Student: The target is the methyltransferase type 11 domain-containing protein from Caldiarchaeum subterraneum.

Target sequence: MLIIGGANIAADLVKQLGLSEAHVADDDSQSLQNLSTTSSTVKITPVYTRVIERLVELPSTTFDTVVAFYSLERALNKRAFMTEARRLLKQGGKLIVLTHVRGFLRRRGLSKTELDKLLATHGFKLVERIQKGGDALCVLLKE

Starting binder: MKKLKKKIKKMIKKAEKKKKRALKKRKKKKGNKGIEAYIEFLRIFIIILYLILILLKIIEERKEKIKRKFEKREEKGEEKER

Predicted starting complex, target first:
Amino acid sequence: MLIIGGANIAADLVKQLGLSEAHVADDDSQSLQNLSTTSSTVKITPVYTRVIERLVELPSTTFDTVVAFYSLERALNKRAFMTEARRLLKQGGKLIVLTHVRGFLRRRGLSKTELDKLLATHGFKLVERIQKGGDALCVLLKE
Amino acid sequence: MKKLKKKIKKMIKKAEKKKKRALKKRKKKKGNKGIEAYIEFLRIFIIILYLILILLKIIEERKEKIKRKFEKREEKGEEKER
């Protein structure tokens, strides 16, 4: 599993999932450094990048699951983010997008139209979507 | 795995009920920073619980697929040794 963003909560998430290993990519170098002090029963590989839509050191078709934890909204080139996530996934792998959605809250995140287009145009099939207030949780299948 | 999923679903129901109560209290006491922080905590807590449910389902499906492949390989191995 690859988690993009959320380095500050990644150790707890991996533990709750019962995973033996995970990769965590983020631009938060301090939170990534703190991951190296986690339990020896779970191997967490930190991946530092200033540009979260480019993970050049990670090989194609490596992961069964990629989790974008509030990270798609931070990418300068959101189309490149979606393409990179697809490159990193195995065939039949899943991309999970958790993002803020602008609307009645009028805060930060993606517009509904922008999100819908990103989900539809990058070789993914939308399998499930949960909307809770200003947050969207989307499950995408790499076809 | 069913016990963990059921526990998480219970936690979501409890948190949604607490959030509904907190929203009612917010209407009575406008500008209370404690209530606003509690509502925000519950919102984040709920969506992360949904994320965990989804990821557990995906992990379970993958483990089941791998287990079935391993069981088929053992059956073939036993047949060849005989």

Tutor: All structures and binding effects here are computational predictions, not experimental measurements.

Student: In the first round, does changing the binder by Tyr50→Pro/Ile54→Val/Leu55→Ile push predicted affinity up or down?

Tutor: Far down, with no reliable bound structure. Originally, Tyr50 rests on the target's Ile130 and Lys132, while binder positions 54 and 55 cover hydrophobic side chains. Proline probably disrupts the binder's second helix, though its effect isn't isolated.

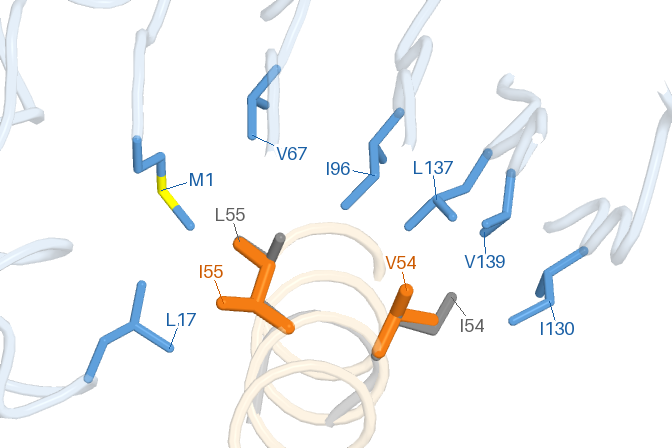
Ile54→Val/Leu55→Ile near target Leu17, Val67, Leu137 and Val139, with old side chains gray, new ones orange and target residues blue. These views use one predicted model apiece and draw its polar contacts as dashes; some don't hold up in repeat predictions, and the text doesn't count them.

Student: Briefly: Ala15→Val/Tyr50→Asp/Leu56→Lys/Ile59→Thr and predicted binding?

Tutor: Greatly impaired, and the binder's placement becomes uncertain. Charged or polar groups replace its Tyr50 ring and the Leu56 and Ile59 that cover target Leu17, plausibly a poor match for greasy surfaces.

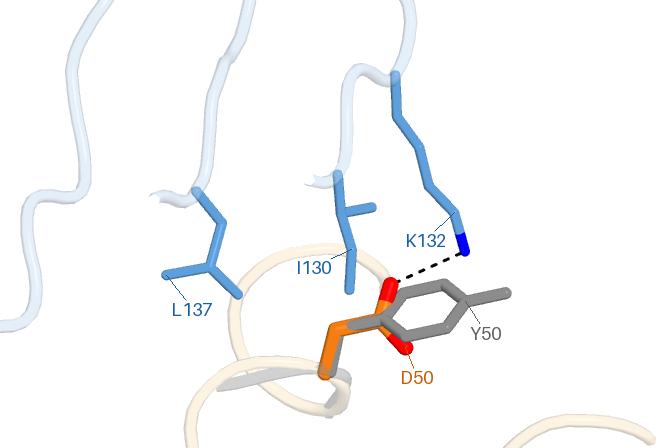
Tyr50→Asp beside target Ile130, Lys132 and Leu137.

Student: I'm deciding whether to order Leu55→Ile/Ile59→Arg/Glu61→Arg. Is it expected to bind better or worse than the best design so far?

Tutor: Worse. Binder Arg59 hydrogen-bonds to the backbone of target Leu17, but position 61 loses its salt bridge to target Lys94. That charge reversal may outweigh the new contacts.

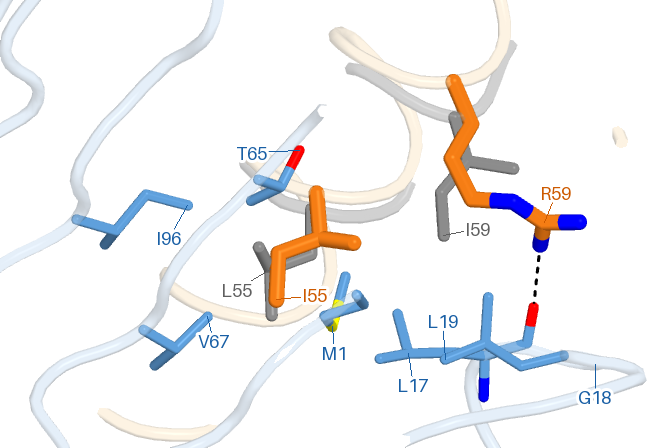
Leu55→Ile/Ile59→Arg near target Met1, Leu17, Leu19 and Ile96.

Student: Which way does Arg43→Ser/Ile54→Leu/Arg62→Tyr move computed affinity?

Tutor: Neither direction, it seems. Salt bridges to target Asp135 and Asp64 disappear, while binder Leu54 adds packing against target Ile96. Either those bridges matter little or new packing compensates.

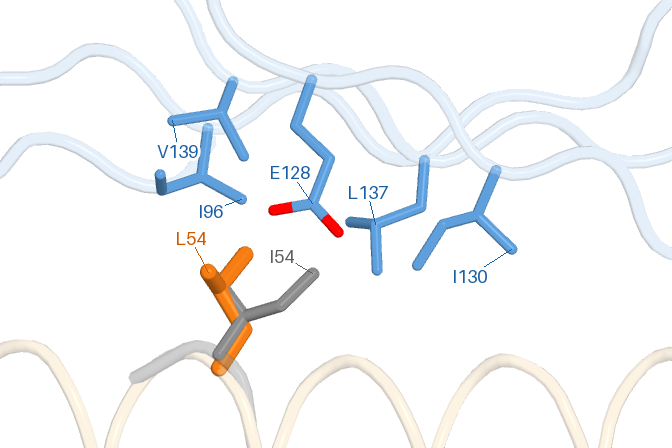
Ile54→Leu among target Ile96, Leu137 and Val139.

Student: And the effect of Arg43→Lys/Tyr50→Leu/Ile58→Met/Ile59→Val?

Tutor: Predicted binding suffers badly, and no dependable pose emerges. The changes look mild, but leucine may not replace the broad tyrosine ring against target Ile130 and Lys132. Altered packing at binder positions 58 and 59 could contribute.

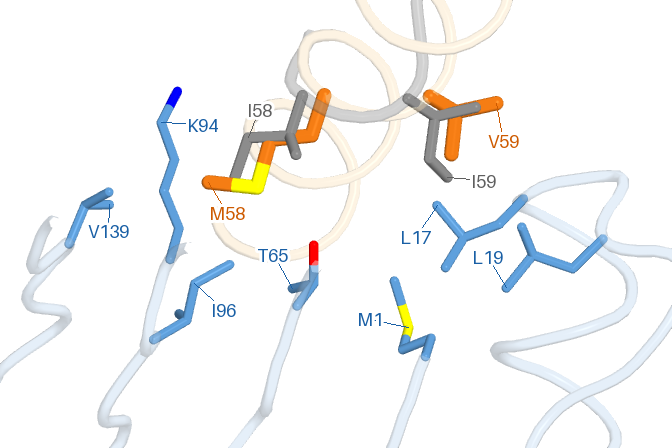
Ile58→Met/Ile59→Val near target Leu17, Leu19, Lys94 and Ile96.

Student: Would Leu4→Lys/Leu51→Met/Ile58→Thr/Arg62→Asn bind better or worse?

Tutor: Better, by prediction, so it replaces the start as the best design so far. Binder Lys4 hydrogen-bonds to the backbone of target Gln16. Flexible Met51 keeps the target's Phe69 and Leu137 and also reaches its Leu13 and Leu98. These gains may offset reduced packing at binder position 58 and the lost bridge to target Asp64.

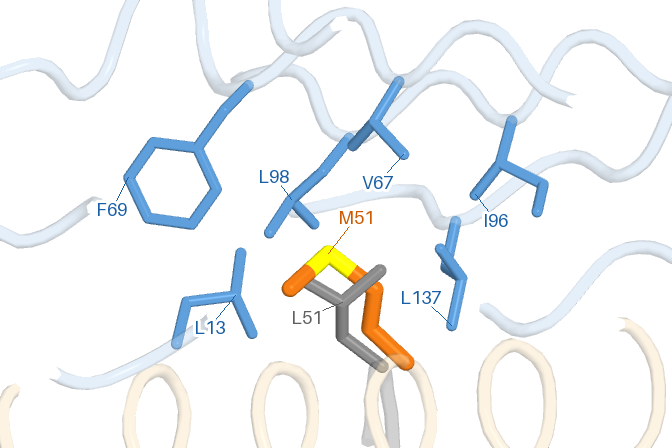
Leu51→Met among target Leu13, Phe69, Leu98 and Leu137.

Student: From there, does Glu40→Arg/Ile48→Leu/Ile54→His/Leu56→Thr send modelled affinity up or down?

Tutor: Down. Binder position 40 loses a salt bridge to target Arg106, and Thr56 only grazes target Leu17. His54 hydrogen-bonds to the target's Glu128 but leaves its Ile96 and Leu137, probably a poor trade for hydrophobic packing.

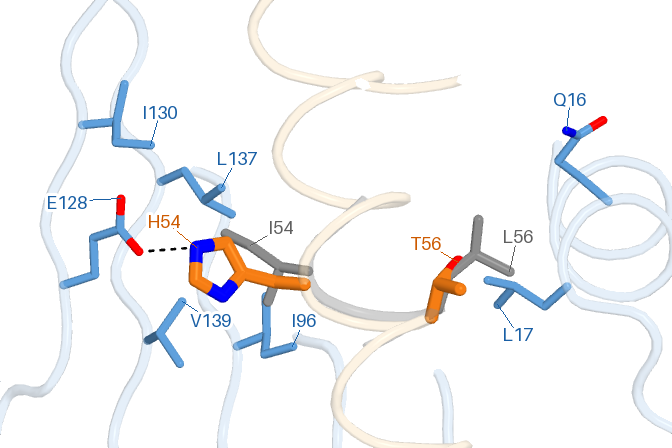
Ile54→His/Leu56→Thr near target Leu17, Glu128, Leu137 and Val139.

Student: Briefly: Lys19→Glu/Gly34→Ala/Met51→Phe and predicted binding?

Tutor: Improved, and these changes carry forward. Binder Glu19 turns a like-charge encounter with target Lys132 into a salt bridge. Phe51 keeps methionine's contacts and adds target Val67 and Ile96. Binder Ala34 makes no lasting contact, and no single change can claim the gain.

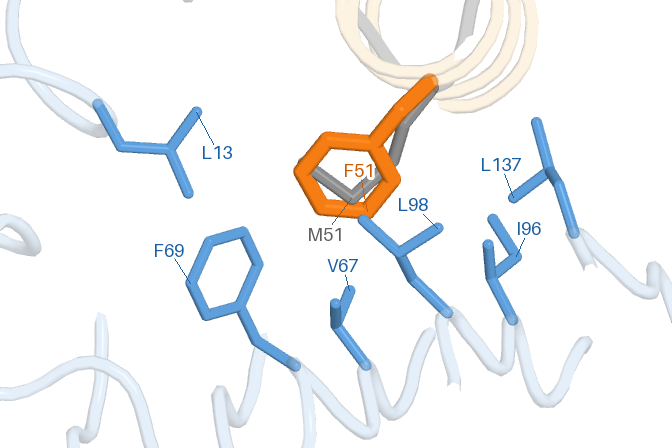
Met51→Phe among target Leu13, Val67, Phe69, Ile96, Leu98 and Leu137.

Student: Is Ala34→Val/Ile48→Met/Asn62→Glu/Ile66→Arg a better or worse variant to order?

Tutor: Neither; predicted binding is about the same, so it isn't kept. Binder Arg66 forms a salt bridge with target Asp64, but Glu62 puts a negative charge beside that same aspartate. The effects may cancel.

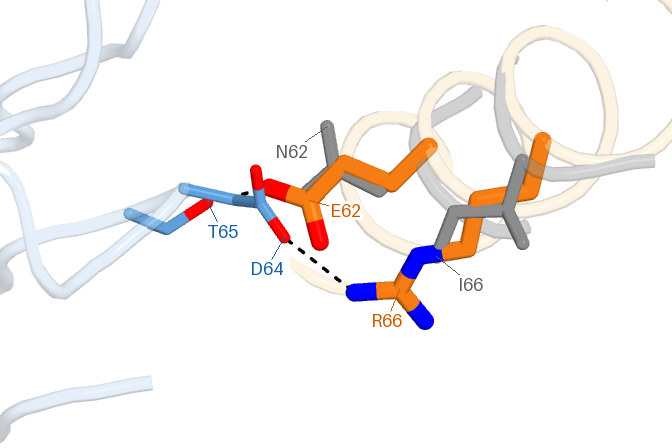
Asn62→Glu/Ile66→Arg beside target Asp64 and Thr65.

Student: Does Ile8→Thr/Met11→Gln/Arg43→Gln raise or lower expected affinity?

Tutor: It lowers it sharply. Binder Gln43 preserves arginine's packing, and positions 8 and 11 have no stable target contact before or after. Yet the first helix loses its hydrogen bond to target Gln16 and its bridges to target Lys132. Perhaps the binder's hydrophobic Ile8 and Met11 hold that helix in place.

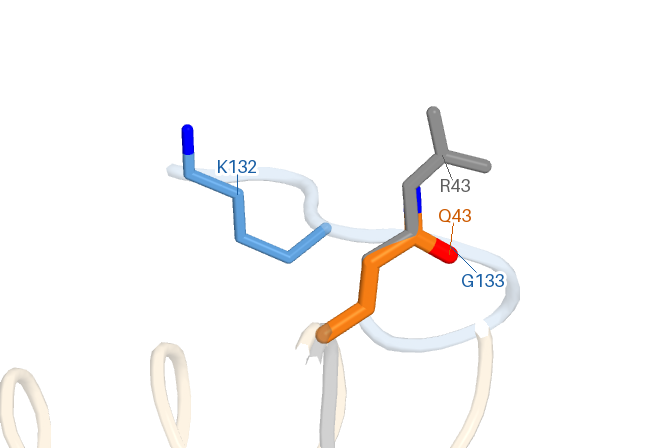
Arg43→Gln beside target Lys132 and Gly133.

Student: What does Glu36→Thr/Ile46→Thr/Tyr50→Leu/Glu61→Ile do to predicted binding?

Tutor: Impairs it severely, leaving no trustworthy pose. Beforehand, binder Ile46 and Tyr50 lie against target Lys132 and Ile130, respectively, and Glu61 pairs with target Lys94. Disturbing them together may remove too much support.

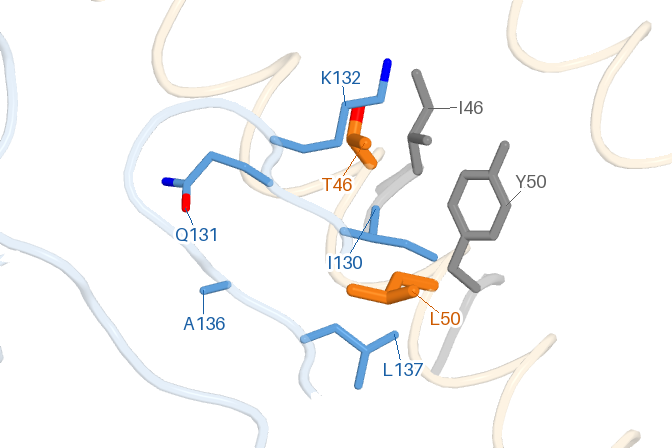
Tyr50→Leu/Ile46→Thr laid onto the earlier design's pose, near target Ile130 and Lys132.

Student: Should I expect better or worse binding from Glu16→Tyr/Glu19→Gln/Arg43→His/Lys65→Leu?

Tutor: Far worse, the predictions say. Binder His43 packs much as arginine does, but positions 16 and 19 lose their bridges to target Lys132, and binder Lys4 loses its hydrogen bond. This again suggests that the first helix's polar contacts matter.

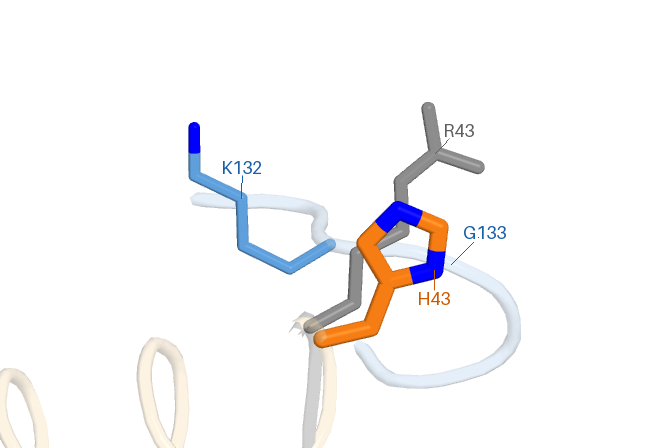
Arg43→His beside target Lys132 and Gly133.

Student: Up or down for computed affinity with Ile44→His/Ile48→Met/Ile59→Val?

Tutor: Neither, apparently, so the best design so far stands. Binder His44 hydrogen-bonds to target Asp135 and Met48 reaches target Phe69, while the shorter Val59 lets go of target Met1 and Leu17. Gains and losses may balance.

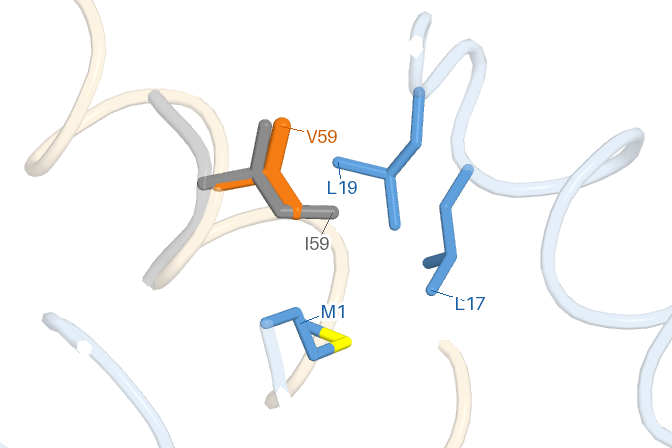
Ile59→Val near target Met1, Leu17 and Leu19.

Student: Briefly: Ile54→Val/Lys72→Gly/Glu79→Arg and binding?

Tutor: Essentially no predicted effect, and it isn't adopted. Valine, still branched and hydrophobic, retains target Ile96, Leu137 and Val139. The other changed positions make no sustained target contact.

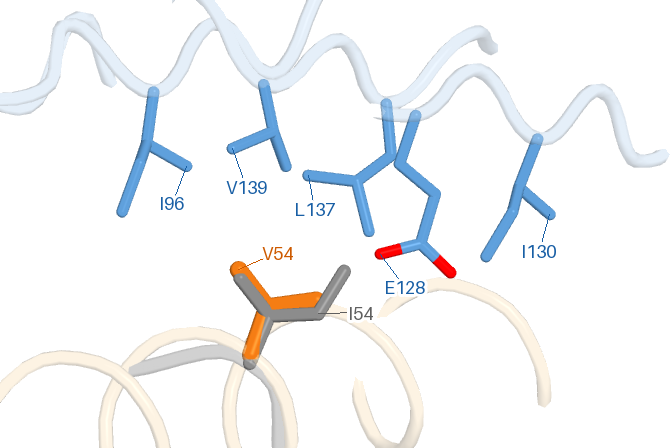
Ile54→Val among target Ile96, Leu137 and Val139.

Student: If I order Phe51→Ile/Ile54→Arg/Ile59→Leu, is binding expected to be better or worse?

Tutor: Much worse, with no convincing bound arrangement. My suspect is binder Arg54, which brings a charge to where isoleucine meets target Ile96, Leu137 and Val139, although the other changes may also hurt.

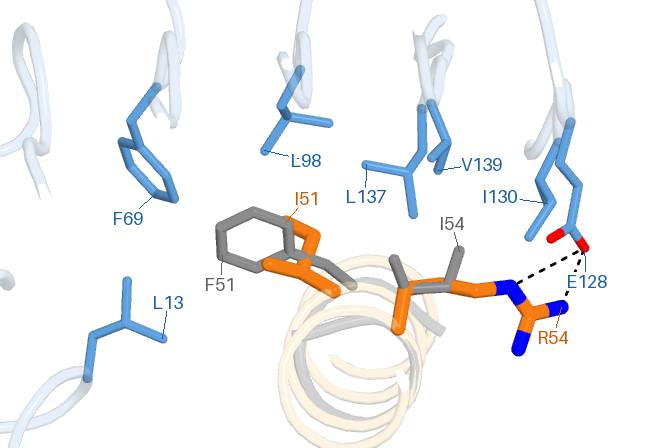
Phe51→Ile/Ile54→Arg near target Phe69, Leu98, Leu137 and Val139.

Student: Does Lys3→Glu/Glu60→Ala/Arg73→Leu push modelled affinity up or down?

Tutor: Neither direction, it seems, so nothing is kept. None of these positions engages the target steadily, before or after.

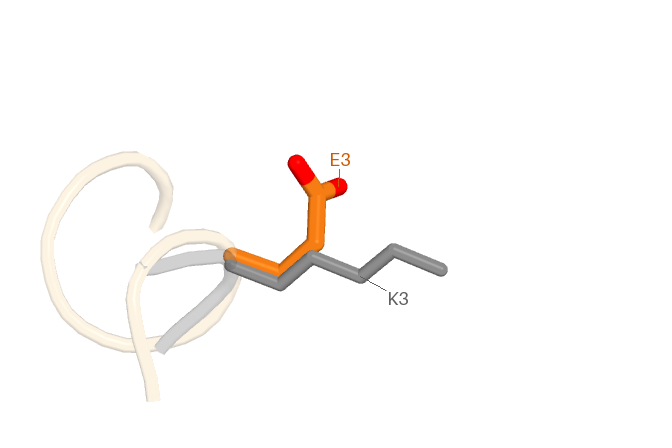
Lys3→Glu, with no target residue close enough to draw.

Student: And Phe51→Leu/Thr58→Ile/Asn62→Arg?

Tutor: Little effect on predicted binding, so it isn't adopted. Binder Leu51 covers less of the target, but Ile58 packs against target Lys94 and Arg62 regains its bridge to target Asp64. All are returns to starting residues, which suggests that the binder's remaining changes, Lys4, Glu19 and Ala34, together supply much of the improvement.

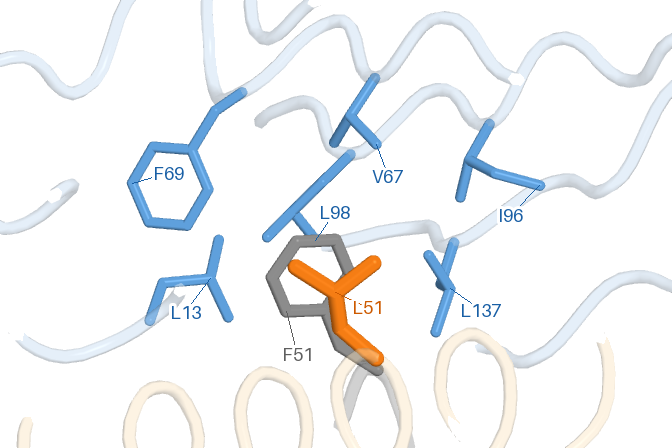
Phe51→Leu among target Leu13, Val67, Phe69, Ile96, Leu98 and Leu137.

Student: Which design is best overall?

Tutor: The one from round eight, predicted to bind far better than the start, with a confidently modelled interface. It carries Leu4→Lys/Lys19→Glu/Gly34→Ala/Leu51→Phe/Ile58→Thr/Arg62→Asn.

Final sequence: MKKKKKKIKKMIKKAEKKEKRALKKRKKKKGNKAIEAYIEFLRIFIIILYFILILLKTIEENKEKIKRKFEKREEKGEEKER

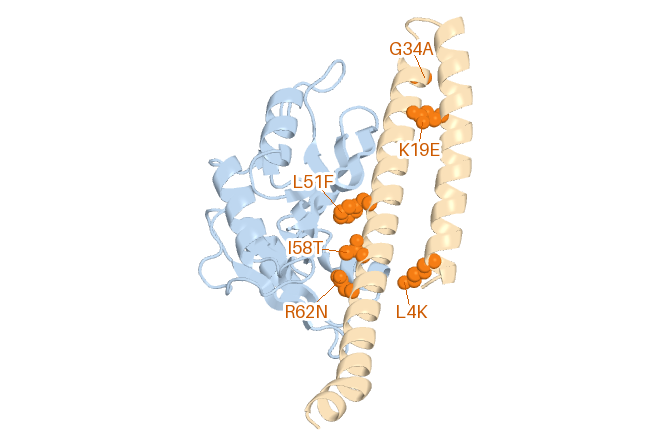
The final complex, with the target pale blue, the binder pale orange and side chains that differ from the start as orange spheres.

Student: What does this target want from a binder?

Tutor: The predictions favor a hydrophobic helix face, made of binder Ile47, Tyr50, Phe51, Ile54, Leu55, Leu56 and Ile59, covering the target's strands and the region around its Leu17. Binder position 51 accepts phenylalanine, methionine or leucine, and position 54 accepts isoleucine, leucine or valine. Tyr50 looks worth keeping: every variant replacing it fares far worse, though it never changes alone.

Around that face, they favor binder Glu16 and Glu19 facing target Lys132, Glu61 facing target Lys94, and Lys4 reaching the backbone of target Gln16. Binder positions 58 and 62 are more forgiving.

Since the changes come in groups, the warnings are inferences. In the binder, avoid proline in the interface helix, polar or charged residues at 54, 56 and 59, loss of those glutamates, and polar replacements for Ile8 and Met11, which may support the interface without being part of it.